# Tuning a nanobody against a Chitinophagaceae nucleotidyltransferase domain-containing protein

The target is a nucleotidyltransferase domain-containing protein from Chitinophagaceae.

Target sequence: MDNRVAQIAKEYKTNLQQIYGNELAELVLFGSHARGDYHEESDIDFAIVLHSPDTRASAELIKTSPLSSRLSIKYGVAISSLPVALHKKQTSMLGVYREIRKDGITI

Starting nanobody, numbered sequentially along the chain: QVQLQESGGGLVQPGGSLRLSCAASGSLLIILKMGWYRQPPGKQREWVATIVINGRINYADSVKGRFAISRDNAKNTVYLQMNDLKPEDTAVYYCNARLPGLRSWGQGTQVTVSS

A model of the two together, with the target as the first chain:
């Protein structure tokens, strides 16, 4: 993992912990930066894994959008996220969740 | 959900110019990055240019010095000024927007450079 991405991940997790507290189960880097096949124009993709089984991705995206925007401005890169319930991250057969389980790096 | 509408494509002679526009509407989420991609006939879609929310701009090597991307934040619109067009610039040009947790594509606008 690139040193700049590691710095961003640490800052993102710290801010998410302030928002979610104990509800934050984990933060997982996935996509090209997790696989190591990124290029200079690659986005930085995180899964925000939450304990609540009733997690609604659209509501959590709205809640966290100001943080994603602020960090994207600060670092000059699109920092994007996928909120997901822990059980769904662990068990879903959708391609993105299989990628997260296979290649994801827990921060 | 964000909707993207491209315009400005057409037929132009080599050495000519075109200006593409892409207007974004309908999003409650902040757009983190916008850009242009193109798909030449019989080839895979390729990246052309991007502009990040903080104003950082990057271009593919094949278009540097000839193309210019810009953004009008008040209109939530991105532009691609294409100068000194060459036959190899012939493609369908797609607008793309990156938002937290999603990516949206326009339907494309045809650019044809032919003598």
């Amino acid at each position: 993992m690139d040193n700049r991405v590691a710095q961003i991940a640490k800052e993102y997790k710290t801010n998410l912990q302030q928002i979610y507290g104990n509800e934050l189960a984990e933060l997982v880097l996935f996509g090209s930066h997790a696989r190591g096949d990124y290029h200079e124009e690659s986005d930085i993709d995180f899964a925000i894994v939450l304990h609540s089984p009733d997690t609604r991705a659209s509501a959590e995206l709205i809640k966290t959008s100001p943080l994603s925007s602020r960090l994207s401005i600060k670092y000059g890169v699109a920092i994007s996220s996928l909120p997901v319930a822990l059980h769904k991250k662990q068990t879903s057969m959708l391609g993105v969740y299989r990628e997260i389980r296979k290649d994801g790096i827990t921060i | 959900q964000v909707q993207l509408q491209e315009s400005g494509g057409g037929l132009v002679q080599p050495g000519g110019s075109l200006r593409l526009s892409c207007a974004a509407s309908g999003s409650l989420l902040i757009i983190l990055k916008m850009g242009w991609y193109r798909q030449p006939p019989g080839k895979q879609r390729e990246w052309v240019a991007t502009i990040v929310i903080n104003g950082r701009i990057n271009y593919a090597d094949s278009v540097k010095g000839r193309f210019a991307i810009s953004r009008d934040n008040a209109k939530n619109t991105v532009y691609l000024q294409m100068n000194d067009l060459k036959p190899e610039d012939t493609a369908v040009y797609y607008c793309n927007a990156r938002l937290p947790g999603l990516r949206s594509w326009g339907q494309g606008t045809q650019v044809t450079v032919s003598s």

All structures and effects here are computed rather than measured, and come from comparing predicted interfaces.

## The CDR1 and CDR2 contacts

Round 1 changes the nanobody's K to S at position 33 and R to M at position 56. The predicted effect is strongly negative. In the starting design, CDR1 residue K33 forms a salt bridge with target D43, hydrogen-bonds to the backbone of target E41 and rests against target A78. CDR2 residue R56 sits near the similarly charged target R4.

The variant cannot be placed reliably. Serine is too short and uncharged to do the lysine's job, which probably outweighs any relief of repulsion at 56. The starting design remains the template, the best design so far, on which each round builds.

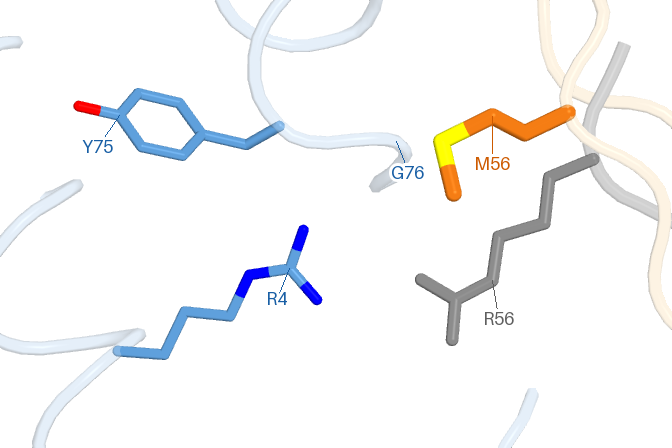
R to M at position 56 near target R4, Y75 and G76, with the old side chain gray, the new one orange and target residues blue. Dashes in these pictures mark polar contacts in a single prediction; the description keeps to bonds found in a majority of the models.

Round 2 combines L to M at position 29, R to K at position 56 and L to F at position 102, with a positive predicted effect. In CDR1, L29 lies against target L61 and I62, whereas the flexible M29 reaches target S65. K56 is still near target R4 but adds contact with target G76. In CDR3, F102 grazes target S80, where leucine has no steady partner. Any of these could improve the fit, and all three enter the template.

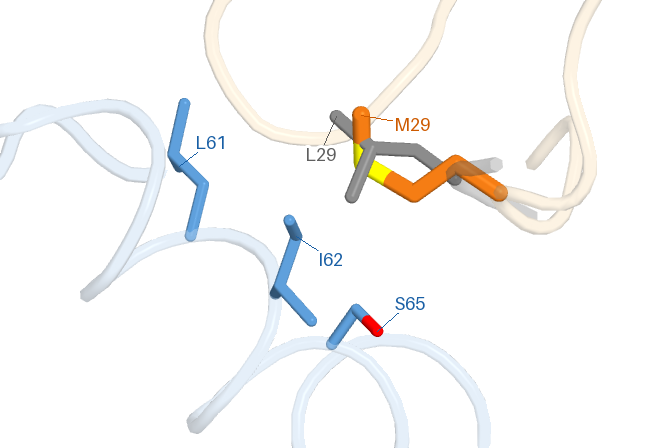
L to M at position 29, beside target L61, I62 and S65.

Round 3 tries N to W at position 54 and N to S at position 58. The predicted effect is sharply negative. The template's N54 sits against target I73 and hydrogen-bonds to its backbone, while N58 only brushes target E40. No dependable pose emerges, but replacing a small, hydrogen-bonded amide with a bulky indole looks like the greater disruption.

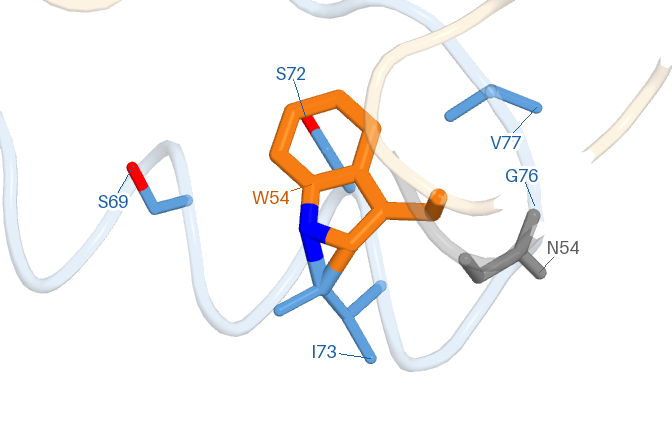
N to W at position 54, with target S69, S72, I73, G76 and V77.

Round 4 makes L to Y at position 32, K to N at position 56 and G to F at position 101, for a large negative predicted effect. In the template, L32 nestles against target S69 and A78, K56 touches target G76, and the G101 backbone hydrogen-bonds to target S80. An aromatic ring at 32 or 101 could crowd these close contacts, though the variant's placement is too uncertain to tell.

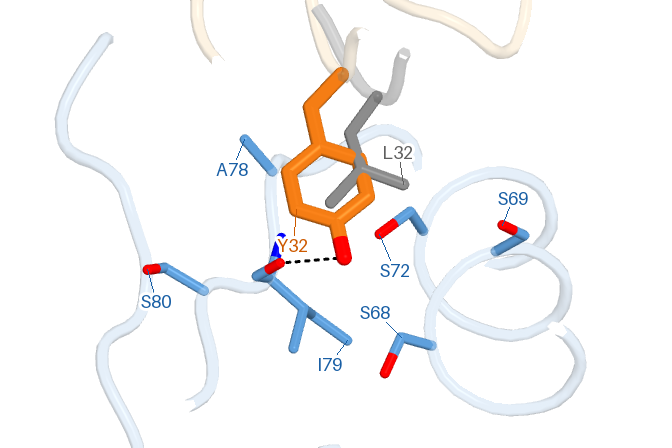
L to Y at position 32, among target S68, S69, S72, A78, I79 and S80.

## The acidic loop and the serine-rich helix

Round 5 is a single substitution, R to K at position 103, and its predicted effect is neutral. R103 in CDR3 forms a salt bridge with target D43, which lysine hardly reaches. That particular bridge seems dispensable, at least while a positive charge stays nearby. The template keeps arginine.

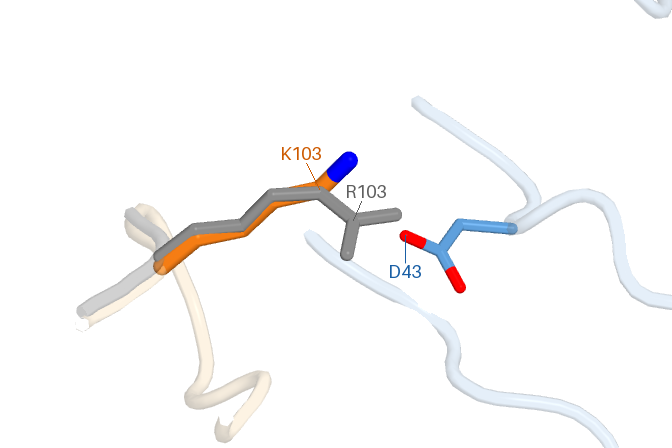
R to K at position 103, next to target D43.

Round 6 pairs I to N at position 30 with N to S at position 58. Together they have a positive predicted effect. I30 simply leans on target S69, while N30 keeps that contact and adds a hydrogen bond, a sensible match for a serine. S58 settles against target E41, and K56 loses its contact with target G76.

Both substitutions join the template, and their contributions cannot be separated. Since S58 is tolerated here, W54 becomes the likelier culprit in round 3.

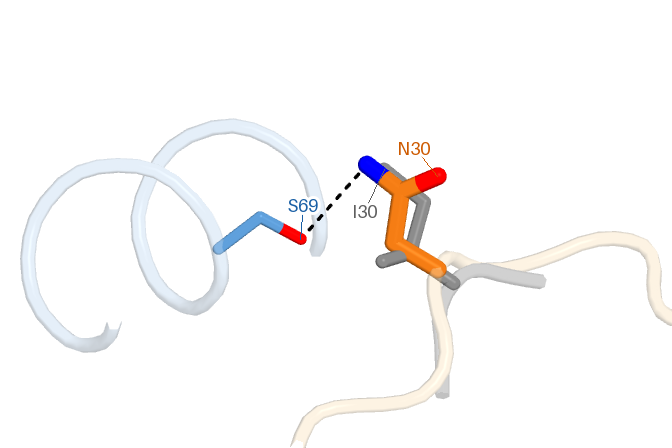
I to N at position 30, facing target S69.

Round 7 introduces L to Y at position 32 and G to A at position 101. The predicted effect is heavily negative. L32's fit against target S69 and A78 and G101's backbone bond to target S80 give way to an unresolved pose. Tyrosine is shared with round 4, which makes it a suspect, but even alanine may disturb a loop that relies on glycine's flexibility.

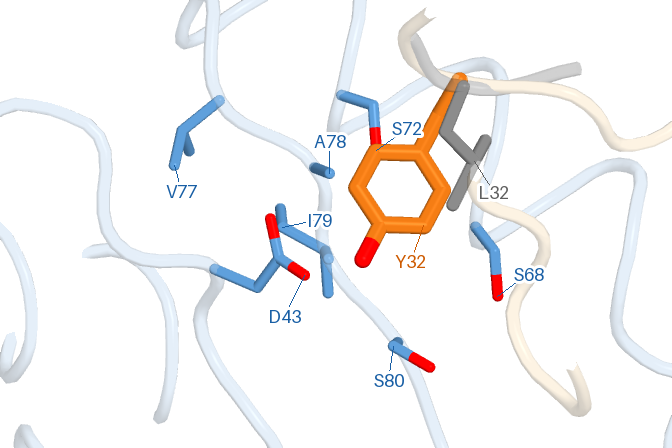
L to Y at position 32, overlaid on the template's pose, with target D43, S68, S72 and V77 through S80.

In round 8 the substitutions are K to R at position 33, N to S at position 54 and L to I at position 99, and the predicted effect is strongly negative. No trustworthy complex results. L99 only skims target S80, so the other two sites seem more important. Arginine keeps the charge but may not fit where K33 meets target E41 and D43, and serine may fall short of the target I73 backbone.

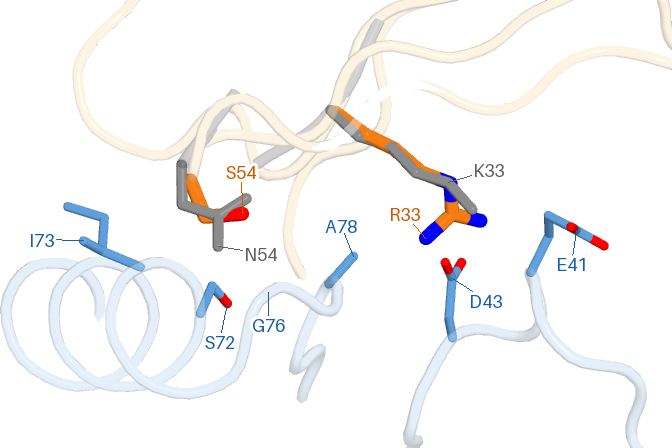
K to R at position 33 and N to S at position 54, overlaid on the template's pose, with target E41, D43, S72, I73, G76 and A78.

Round 9 takes M to T at position 29 and N to M at position 54. A large negative predicted effect follows. The template's M29 spans target L61 and S65, a long reach for threonine, and a methionine side chain cannot donate N54's hydrogen bond to target I73. Either loss could explain why the variant finds no clear placement.

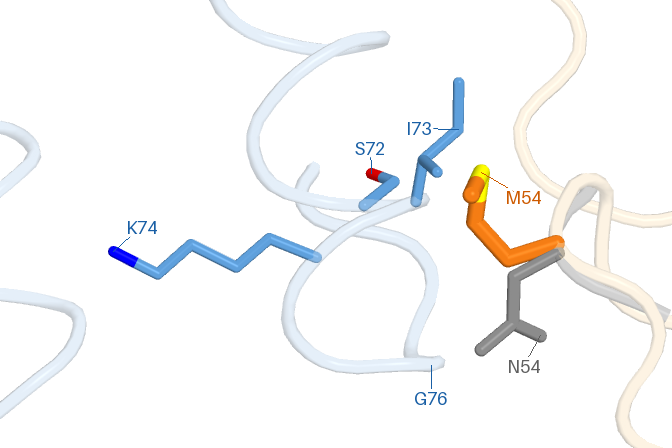
N to M at position 54, overlaid on the template's pose, near target S72, I73, K74 and G76.

## CDR3 and the target strand

Round 10 changes S to G at position 58, G to S at position 101 and R to I at position 103. The predicted effect is steeply negative. G58 retains little contact with target E41, and I103 cannot form the salt bridge to target D43. S101 touches target L61 instead of bonding to target S80.

Neighbouring nanobody residues shift too. P100 gains backbone hydrogen bonds to target S80 and S81 but leaves target S65 and S68, and R98 loses its bridge to target D45. The new bonds apparently do not repay the lost packing and charge pairing.

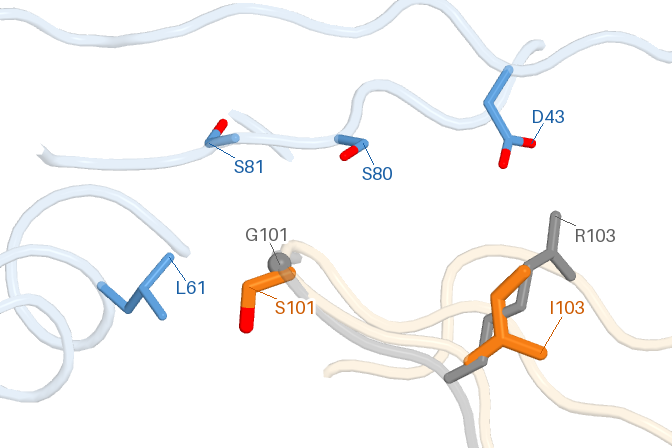
G to S at position 101 and R to I at position 103, with target D43, L61, S80 and S81.

Round 11 brings L to I at position 28, L to I at position 32 and R to Y at position 98, with a strongly negative predicted effect. The template's R98 pairs with target D43 and D45 and hydrogen-bonds to target S80. Tyrosine cannot replace that charge, a plausible reason why the pose becomes unreliable. L28 has no consistent target contact, but the different branching of I32 could also matter beside target S69 and A78.

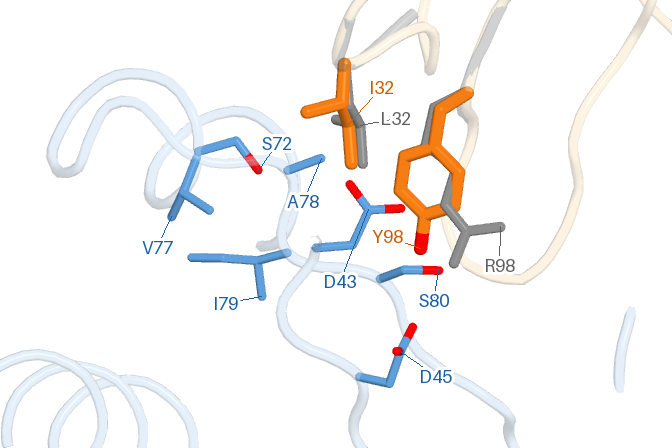
R to Y at position 98 and L to I at position 32, overlaid on the template's pose, with target D43, D45, S72 and V77 through S80.

Round 12 tests V to L at position 52, P to L at position 100 and R to K at position 103. Their predicted effect is very negative, and no convincing complex emerges. Because K103 alone is neutral in round 5, suspicion falls on the leucines. One may overfill V52's spot against target G76 and V77, while the other removes a proline that probably shapes CDR3 against target S65 and S68.

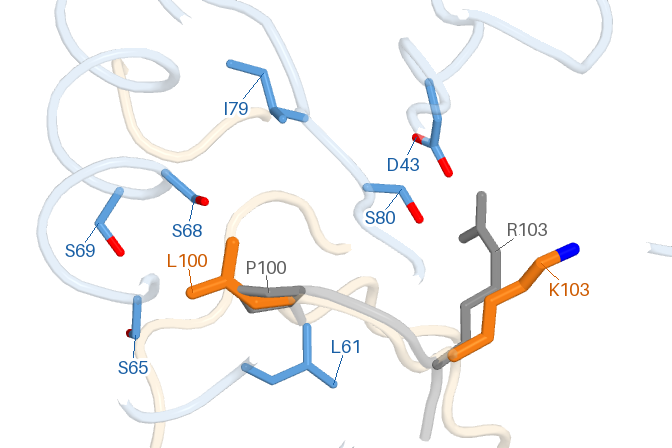
P to L at position 100 and R to K at position 103, with target D43, L61, S65, S68, S69, I79 and S80.

## The helix and the loop that follows it

Round 13 makes N to I at position 30, K to M at position 56 and S to N at position 58. The predicted effect is negative by a wide margin. I30 gives up the hydrogen bond to target S69, M56 scarcely meets target G76, and P100 loses target S68, although N58 gains a hydrogen bond to target E41. Undoing round 6 probably accounts for part of the drop. As in rounds 1 and 4, removing the charge near target R4 fails to rescue the combination.

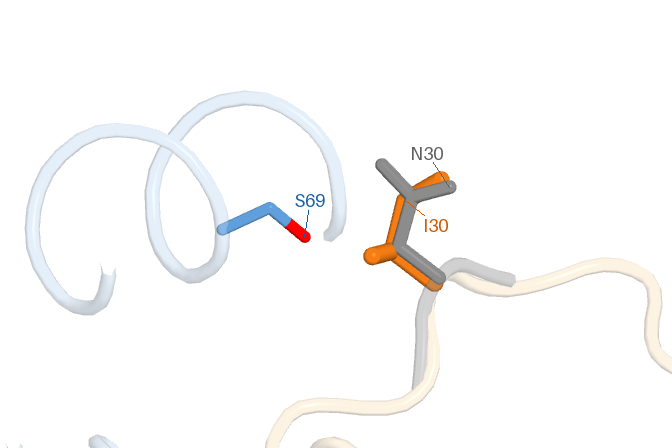
N to I at position 30, beside target S69.

Round 14 combines V to Y at position 52 with G to S at position 101, giving a large negative predicted effect. Y52 still lies on target G76 and V77, while S101 again trades the bond to target S80 for contact with target L61. The nanobody's K33, Y37 and T50 gain polar interactions with target E41, but M29 and N30 lose their packing on the target helix. This suggests a shift toward the acidic loop at CDR1's expense.

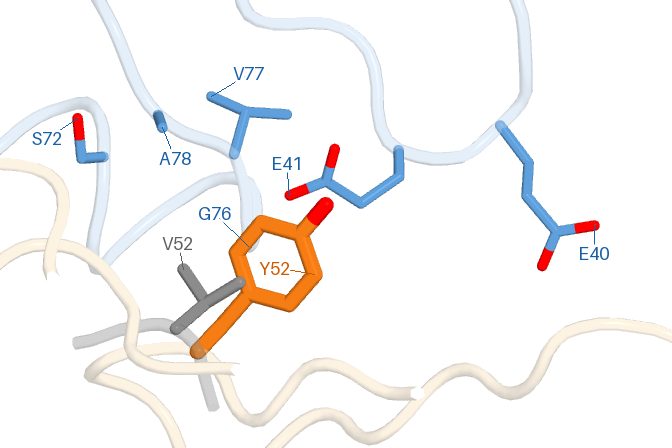
V to Y at position 52, with target E40, E41, S72, G76, V77 and A78.

Round 15 tries N to Y at position 54 and G to E at position 101. Here the predicted effect is severely negative. Both original residues make hydrogen bonds, N54 to target I73 and G101 to target S80, and the variant has no settled pose. Tyrosine probably cannot mimic the amide's geometry, and glutamate adds bulk and charge where there was no side chain.

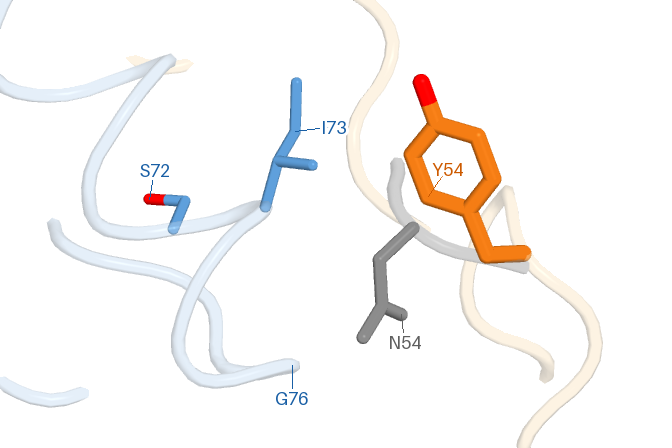
N to Y at position 54, near target S72, I73 and G76.

Round 16 changes K to F at position 33, I to T at position 53 and G to L at position 101. The predicted effect is strongly negative, and the nanobody adopts a different pose. F33 touches target E41 but cannot pair with target D43. T53 loses I53's contacts with target S72 and I73, and L101 meets target S65 instead of bonding to target S80. With the whole binder displaced, no single loss can be blamed.

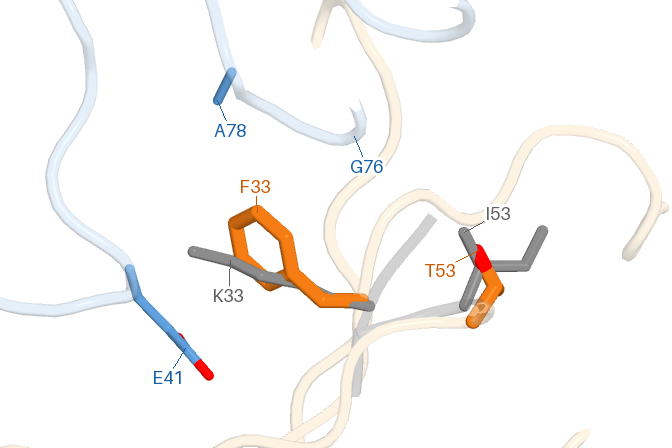
K to F at position 33 and I to T at position 53, with the template overlaid on the new pose beside target E41, G76 and A78.

## The flanks of CDR3

Round 17 repeats R to K at position 103, now on the round 6 template. The predicted effect is essentially nil. The salt bridge to target D43 again dwindles to a glancing contact at no evident cost, and R103 stays.

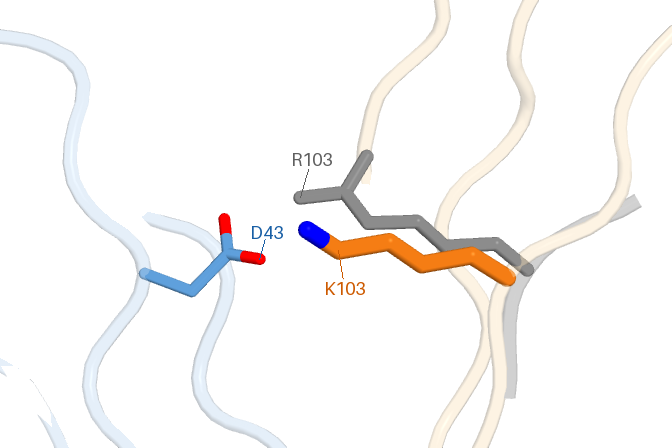
R to K at position 103, shown with target D43.

Round 18 substitutes L to D at position 99, and the predicted effect is positive. L99 only grazes target S80 and D99 has no steady target partner, so direct contacts do not explain the gain. Elsewhere, P100 gains a backbone-to-backbone hydrogen bond with target S81, F102 reaches target L61 and L32 adds target S72, while G101 loses its bond to target S80. Aspartate may favor a CDR3 shape that seats better. D99 enters the template.

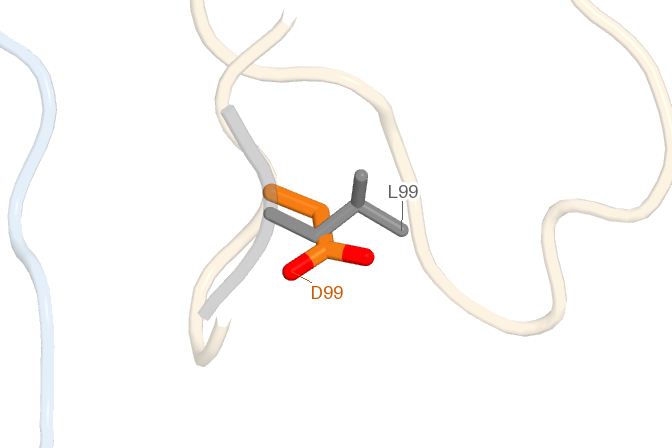
L to D at position 99, with no target residue close enough to draw.

## The interface as a whole

The best design is the round 18 template, whose predicted interface is confident and far better than the starting one. It carries L to M at position 29, I to N at position 30, R to K at position 56, N to S at position 58, L to D at position 99 and L to F at position 102.

Final nanobody: QVQLQESGGGLVQPGGSLRLSCAASGSLMNILKMGWYRQPPGKQREWVATIVINGKISYADSVKGRFAISRDNAKNTVYLQMNDLKPEDTAVYYCNARDPGFRSWGQGTQVTVSS

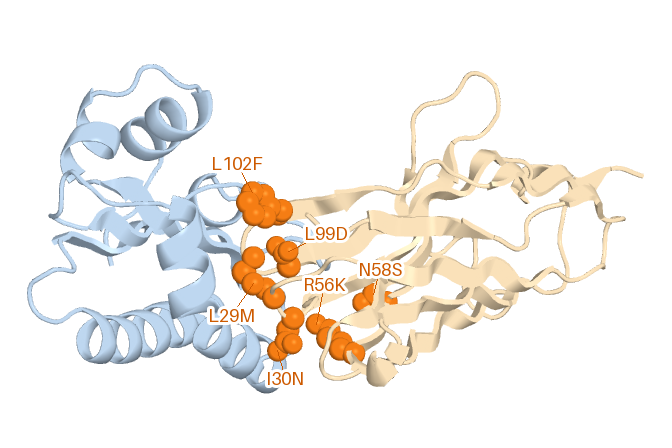
The final complex, with the target pale blue, the nanobody pale orange and side chains that differ from the start as orange spheres.

The predictions favor positive charge facing the target's acidic loop, with K33 and R98 pairing with target D43 and either arginine or lysine at 103. Along the target helix they favor a flexible hydrophobic M29, a hydrogen-bonding N30 and aliphatic L32 and I53. Where that helix ends, they favor a compact V52 against target G76 and V77, and the N54 amide bonded to the target I73 backbone. Framework W47 rests on target E41.

In CDR3, the preferred arrangement has P100 against the target helix and strand, glycine at 101, F102 on target L61 and aspartate at 99. That aspartate is the only substitution shown to help on its own.

The predictions disfavor combinations that replace K33, N54, R98 or G101, enlarge the side chain at 32 or 52, or remove the charge at 56. Those changes always come with others, so treat them as cautions rather than individually established rules.